User: The target is a BrnT family toxin: MSEQETSYFEWDEGKAELNLRKHGISFDDAAYALLGLALTQESSGYEETRFTSICIAEGRLIVVVWTPRDGAIRIISARAARTNERKQYDQAIGRSASARHIGLAKGRPTIG

The starting nanobody is: QVQLVESGGGVVQPGRSLRLSCAASGSNFTIIIMGWYRQAPGKQRELVASIRSSGGSTNYADSVKGRFTISRDNSKNTMYLQMNSLKPEDTAVYYCYALILEVFGVNVVQLRPYWGQGTQVTVSS

In silico complex, binder last:
Amino acid sequence: MSEQETSYFEWDEGKAELNLRKHGISFDDAAYALLGLALTQESSGYEETRFTSICIAEGRLIVVVWTPRDGAIRIISARAARTNERKQYDQAIGRSASARHIGLAKGRPTIG
Amino acid sequence: QVQLVESGGGVVQPGRSLRLSCAASGSNFTIIIMGWYRQAPGKQRELVASIRSSGGSTNYADSVKGRFTISRDNSKNTMYLQMNSLKPEDTAVYYCYALILEVFGVNVVQLRPYWGQGTQVTVSS
């Protein structure tokens, strides 16, 4: 089932490359993060419905923008969570989840 | 926990119709997308049709456009696939799927895919 779990994510490969270079976060890792416990809000006012999720990738809190499209979840962008976003996650999910992510601020992906 | 239950498969002659149903049941979830995949012997599973919960936007594989129609009953978390003008190449196991946000608190969710058990559709002379 692992192949089928990832088959419902999609993205623009050029955007993924740019995002990895700019933010140090691969869209593969962002997809995996969306399968975890997340603080998610729907954005209105766009032609297409978008969601913003504060979630965990490789022990760090990140923010992923995504939209449902054509039977899949399209990842639009992923970046490190800011201080206020980390606080929101901690308040919504609880201190044990935040404590388990103490390494998030220390963790930095190695980019090839 | 969420369960998906399919029904409506069977054996039919070419040119005939079938209607598949998929009902989602459980508590504390919001469906984002529902749809149908199919898998023929020796082939990989492929998307057939999908429908978004919000706005009702639909998507179809090219091989079924104009013949298949996906729809949803929002009040029952049930979707349908009307399959008209069936061809032997439509023979496959059809799987209901849903991309769901499981709810654990206000805006606290977990994105999860769910799959039905599959229902056989056989189109043969």

Where do they meet?

Advisor: Numbering each chain sequentially, the binder's CDR1 and CDR2 sit against target residues P68 to A72. Its CDR3 pairs with the target strand at A38 and T40 and reaches hydrophobic target residues including Y8, F9, W66 and I73. All structures and outcomes here are computed, not measured.

User: Binder I33 packs against target P68, G71 and A72, and binder P113 against target Y8. True or false: I33D+P113A would boost affinity.

Advisor: False; predicted affinity goes down. The pose shifts, A113 has no steady contact, and D33 lies near target D70. Lost packing and charge repulsion may both contribute.

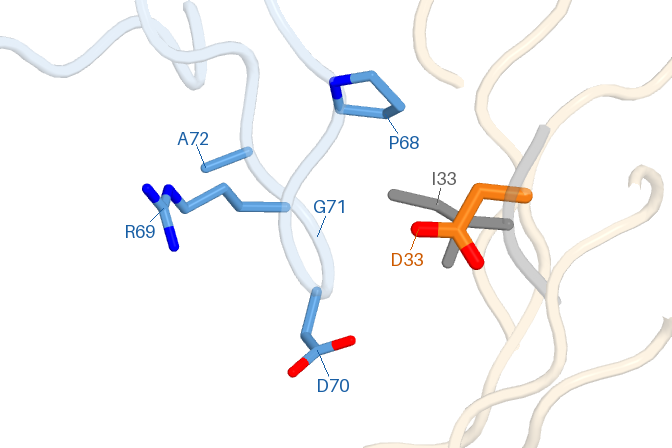
I33D beside target P68 to A72, with the old side chain gray, the new orange and target residues blue. Here and below, any dashes link polar atoms that lie close in one sampled model; some don't hold up in repeat predictions, and the text doesn't count them.

User: Binder S50 and Y97 hydrogen-bond to target G71's backbone, L99 touches target Y8, A72 and I73, and P113 also meets Y8. Should S50N+Y97F+L99T+P113D be avoided?

Advisor: Yes, predicted binding drops sharply. No reliable pose emerges, so I can only suspect that polar replacements suit the patch around target Y8 poorly.

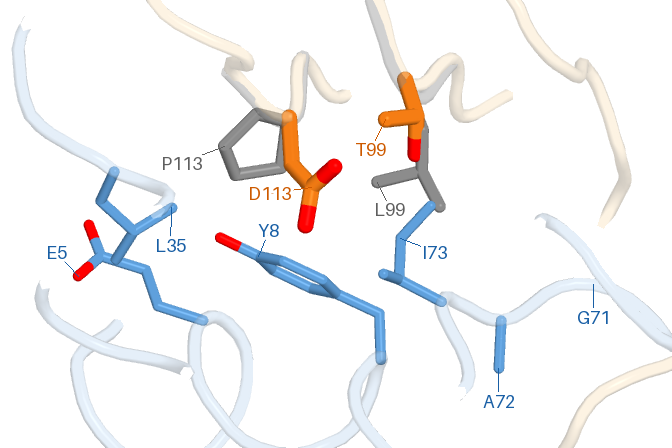
L99T+P113D laid onto the earlier pose, near target Y8, A72 and I73.

User: Binder Y97 bonds to the target backbone at G71, N107 at T40, and Q110 and R112 at L35. Characterise the outcome of Y97Q+N107R+Q110A+R112Y.

Advisor: Impaired binding is predicted. In a shifted pose, R107 gains hydrogen bonds to target Q41 and Q88, but these may not repay the bonds lost at target G71 and L35.

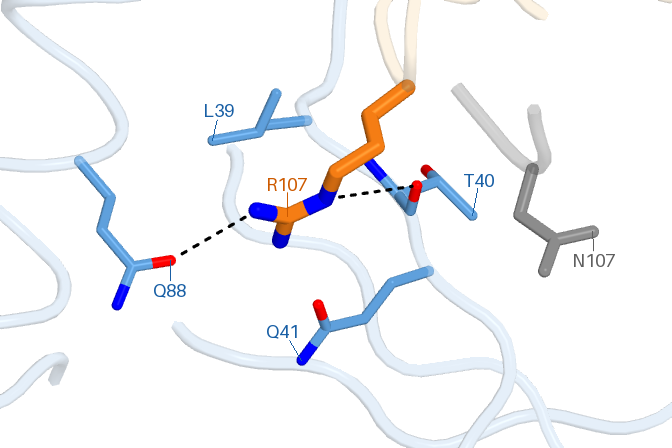
N107R near target T40, Q41 and Q88, with the old binder laid onto the new pose.

User: Binder S54 grazes target T49, and Y97 bonds to target G71. Suppose S54W+Y97F were present. Would this be a poorer binder?

Advisor: Yes, a poorer one by prediction. W54 reaches target F51, but F97 lacks the hydroxyl for the G71 bond, a plausible cost. Binder R112 also loses its bond to target L35.

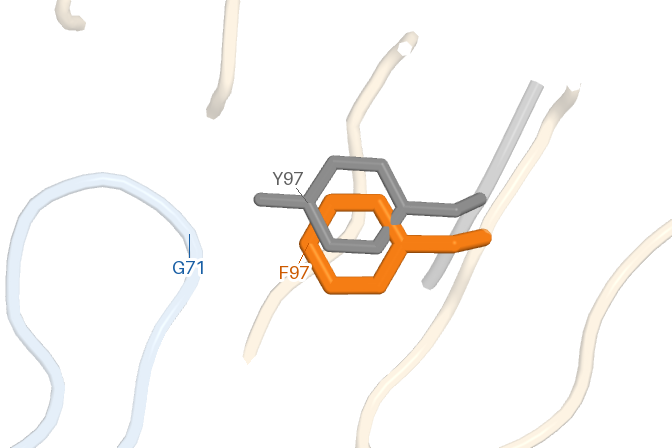
Y97F beside target G71.

User: Binder Y97 and N107 bond to target G71 and T40, L101 touches target W66, and V108 meets target L37, A92 and I93. True or false: Y97F+L101M+N107G+V108M would raise affinity.

Advisor: False; computed affinity falls. Both methionines broaden their packing, but the G71 bond disappears and binder L111 leaves target F9 and L34, which may outweigh the gains.

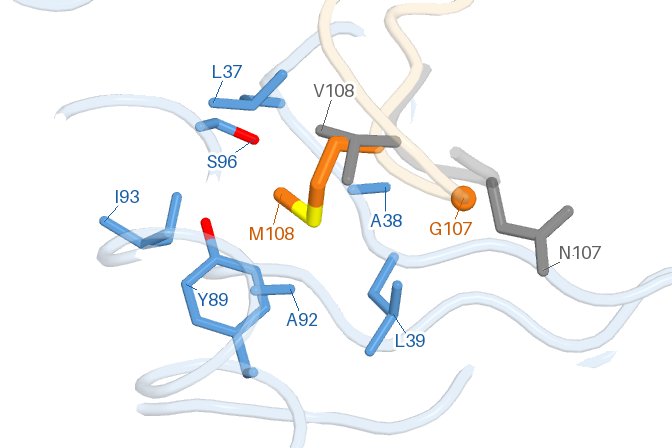
V108M+N107G near target L39, Y89 and I93, with the old binder laid onto the new pose.

User: Binder S50 and N107 bond to target G71 and T40, L101 touches target W66, and L111 meets target F9 and L34. Should S50G+L101M+N107I+L111V be avoided?

Advisor: Yes, modelled binding drops steeply. The shorter V111 might fill its hydrophobic site less well, but there is no dependable pose to check.

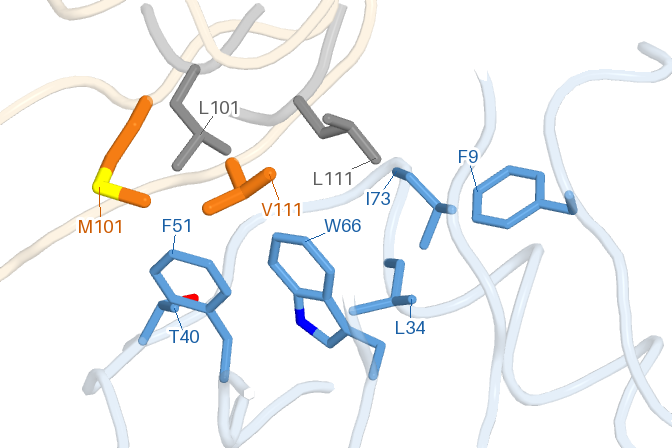
L111V+L101M among target F9, L34, F51 and W66.

User: What is the binding outcome of S50T+N107T, changing just those two partners of target G71 and T40?

Advisor: Greatly impaired binding is predicted, again without a trustworthy pose. Threonine branches close to the backbone, which might be awkward at either position.

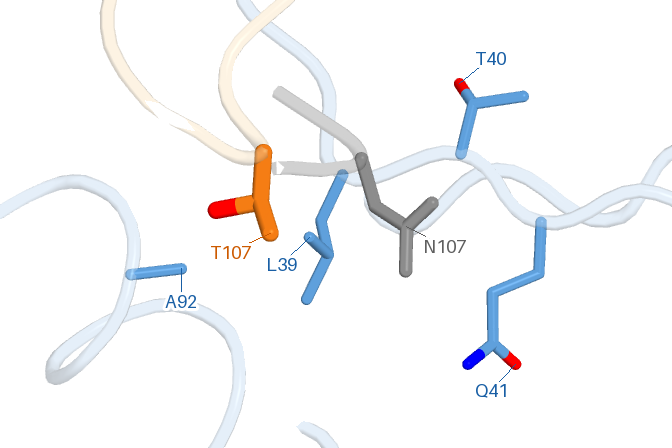
N107T near target L39, T40 and Q41.

User: Binder I32 rests on target P68. Suppose I32V were present. Would binding suffer?

Advisor: No, it is predicted to improve, and this design becomes the incumbent, the best so far and the base for further mutations. V32 keeps the P68 contact, while binder L111 gains target I73. Trimming a methyl group may let the binder settle better.

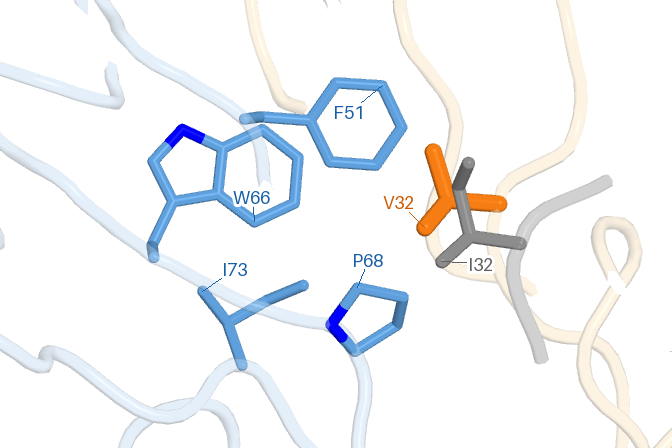
I32V near target F51, W66, P68 and I73.

User: Binder I33 touches target P68, G71 and A72, and L99 touches target Y8, A72 and I73. True or false: I33E+L99F would boost affinity.

Advisor: True, predicted affinity goes up, and both join the incumbent. E33 hydrogen-bonds to the backbone of target D70 and G71 despite D70's like charge, and F99 adds packing against G71. These gains seem to outweigh lost bonds from binder S50 and Q110.

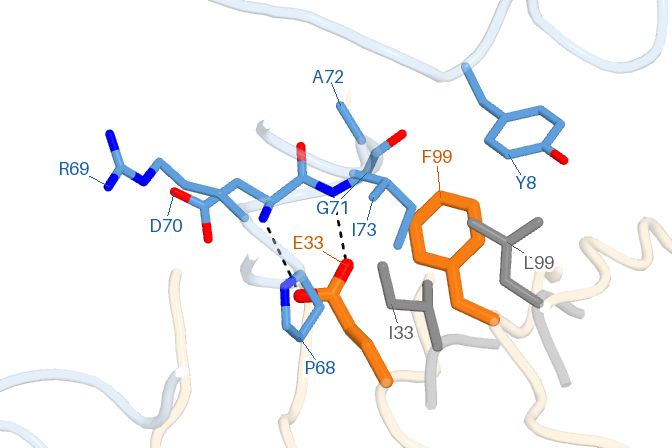
I33E+L99F beside target Y8 and P68 to I73.

User: Binder V32 now contacts target F51 and P68. Should V32M be avoided?

Advisor: Yes, computed binding drops. M32 trades target P68 for W66, suggesting that a compact side chain fits here better than a long, flexible one.

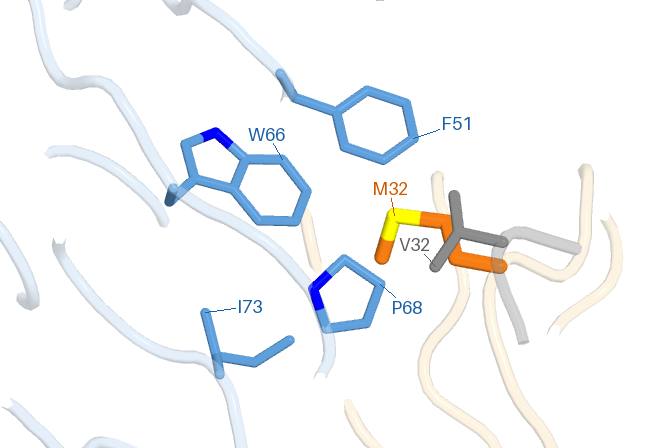
V32M near target F51, W66 and P68.

User: Binder V109 pairs with target A38's backbone and leans on target T40. Characterise the outcome of V109I.

Advisor: Severely impaired binding is predicted. I109 keeps both contacts, although binder L111 loses target L34. Space may be tight, but the contacts do not explain so large a drop.

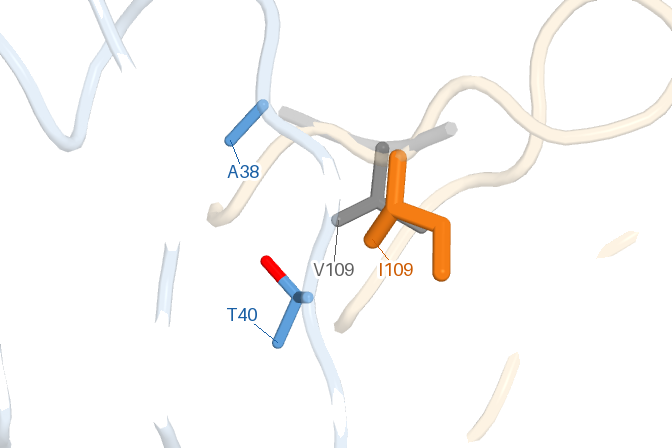
V109I beside target A38 and T40.

User: Binder S54 now hydrogen-bonds to target E42 and T49. With S54G present, would the binder be poorer?

Advisor: No, it is predicted to be about as good, and the incumbent stays. G54 makes no lasting contact, so those bonds may offer little over bonds to water.

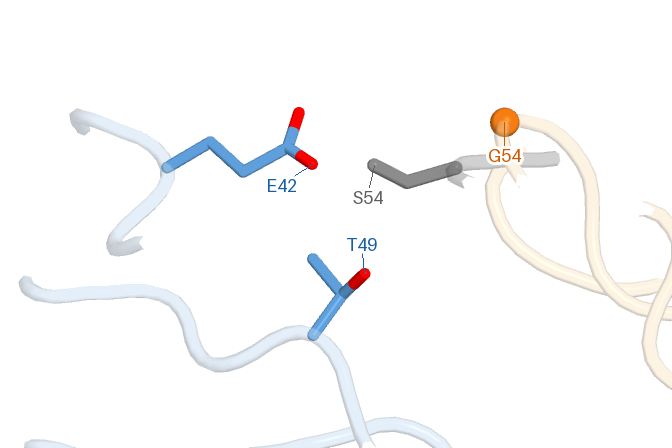
S54G near target E42 and T49.

User: Binder S57 has no steady contact, N107 and V109 pair with target T40 and A38, and P113 touches target Y8. True or false: S57R+N107G+V109T+P113L would raise affinity.

Advisor: True, modelled affinity rises, making this the incumbent. Backbone pairing persists, T109 adds a hydrogen bond to target T40, L113 stays on target Y8, and R57 brushes target E47. Threonine offers a hydroxyl at roughly valine's size, which may help, though no mutation can be credited alone.

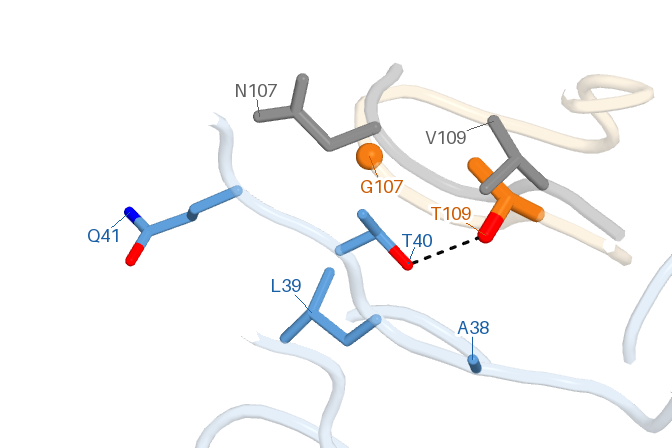
V109T+N107G along target A38 to Q41.

User: Binder E33 bonds to the backbone of target D70 and G71, and G107 to that of target T40. Should E33D+G107N be avoided?

Advisor: Yes, expected binding drops. N107 preserves the pairing, but D33 only touches target P68. Aspartate is probably too short to make glutamate's bonds.

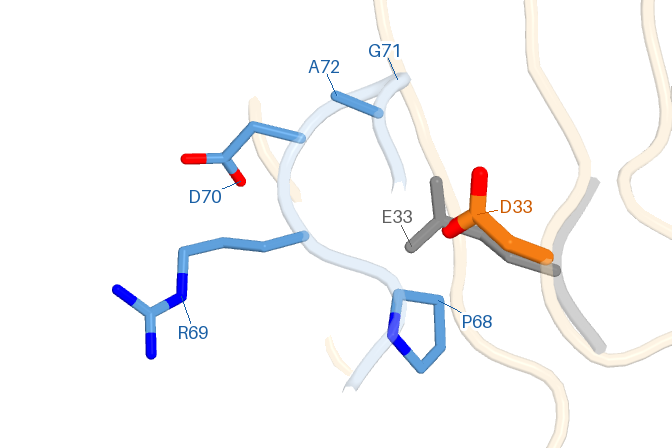
E33D beside target P68 to A72.

User: The hydroxyls of binder Y97 and T109 bond to target G71 and T40. Characterise the outcome of Y97F+T109S.

Advisor: Predicted binding is impaired. Both bonds vanish, and S109 stops packing against T40 while keeping its backbone pairing. Either mutation could be responsible.

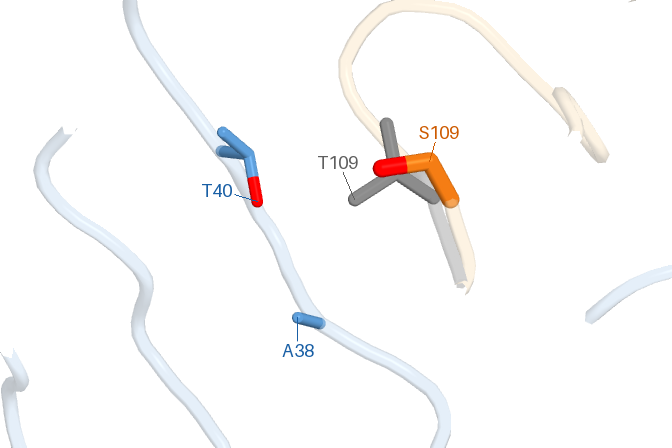
T109S beside target A38 and T40.

User: Binder R52 bonds to target P68's backbone, and V108 sits against target A92 and I93. Suppose R52T+V108N were present. Would binding weaken?

Advisor: Yes, in the prediction. T52 scarcely reaches P68, N108 keeps only I93, and binder G107 loses its bond to target T40. Shorter reach and a polar group on a hydrophobic surface are both plausible causes.

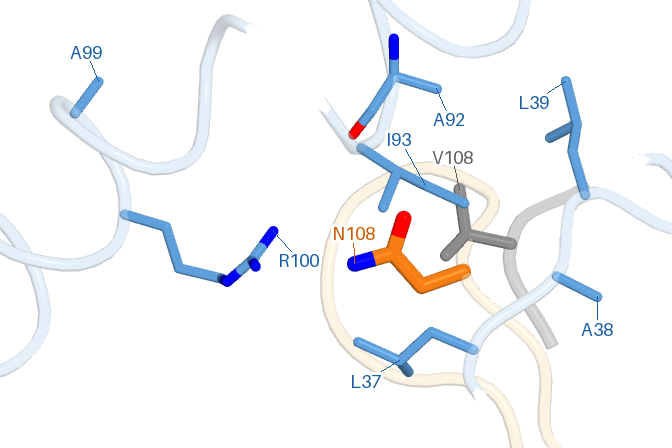
V108N near target L37, A92 and I93.

User: Binder F99 contacts target Y8, G71, A72 and I73. True or false: reverting with F99L would boost affinity.

Advisor: False; computed affinity declines. L99 touches only target P68 and I73. This isolates phenylalanine's benefit, which probably comes from its ring covering more of the patch.

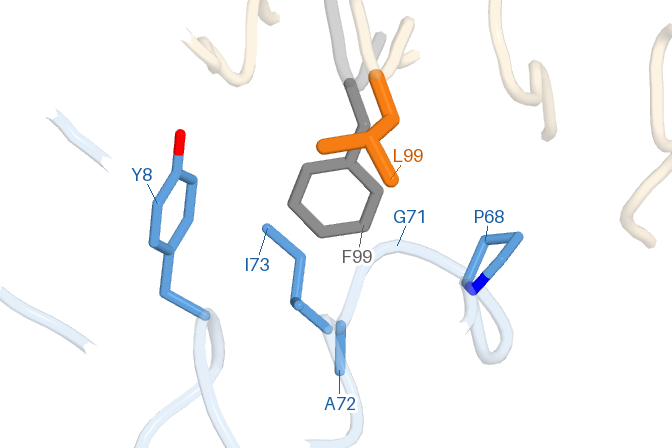
F99L among target Y8, P68, A72 and I73.

User: Binder Q110 lies against target G36 and L37. Should Q110I be avoided?

Advisor: Not necessarily; it is predicted to be neutral, so the incumbent stands. I110 still touches L37, suggesting that the amide is dispensable.

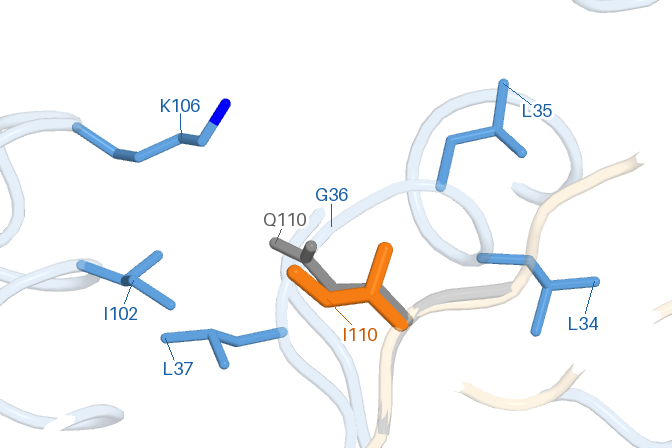
Q110I beside target L34 to L37.

User: Binder E33 bonds to target D70 and G71, and S54 to target E42 and T49. F99 covers the patch by target Y8, and V106 skims target L39. Characterise the outcome of E33L+S54G+F99W+V106P.

Advisor: Predicted binding is essentially unchanged, and the incumbent stays. L33 packs against target P68, G71 and A72, W99 extends to target F9 and L35, and G54 and P106 make only glancing contact. Added hydrophobic packing may offset the lost hydrogen bonds.

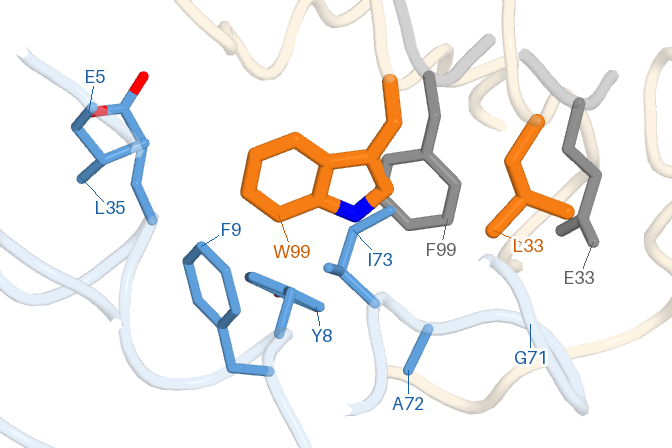
F99W+E33L near target Y8, F9, L35 and I73.

User: Which design is best overall?

Advisor: The one carrying I32V+I33E+S57R+L99F+N107G+V109T+P113L, which has a confidently modelled interface and is predicted to bind far better than the start: QVQLVESGGGVVQPGRSLRLSCAASGSNFTIVEMGWYRQAPGKQRELVASIRSSGGRTNYADSVKGRFTISRDNSKNTMYLQMNSLKPEDTAVYYCYAFILEVFGVGVTQLRLYWGQGTQVTVSS

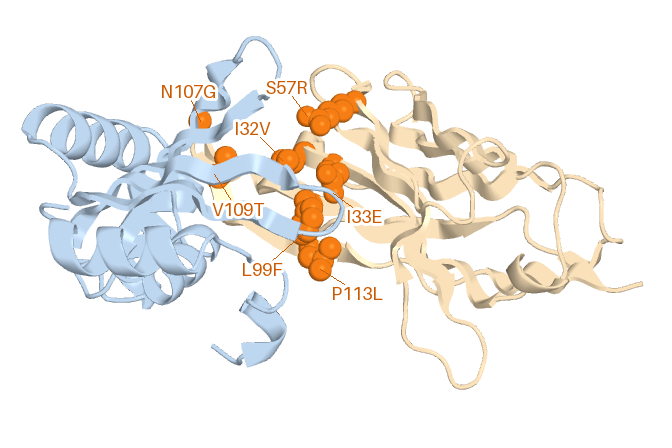
The final complex, with the target pale blue, the binder pale orange and side chains that differ from the start as orange spheres.

User: What does this target want from a binder?

Advisor: The predictions favor a CDR3 whose backbone at 107 and 109 pairs with target T40 and A38, with compact threonine at 109. Hydrophobic residues surround this pairing: an aromatic ring at binder 99 against target Y8 and I73, V108 against target A92 and I93, and L111 against target F9 and L34.

Around target P68 to G71, they favor small valine at binder 32, tyrosine at 97, and glutamate at 33 to reach the backbone, although leucine serves there in a combination that includes W99. Binder 54 tolerates glycine, and 110 isoleucine.

They disfavor methionine at binder 32, leucine at 99 and especially isoleucine at 109. Designs that place aspartate at 33 or replace S50, Y97 or V108 also fare worse, but always alongside other mutations, so those warnings are less certain.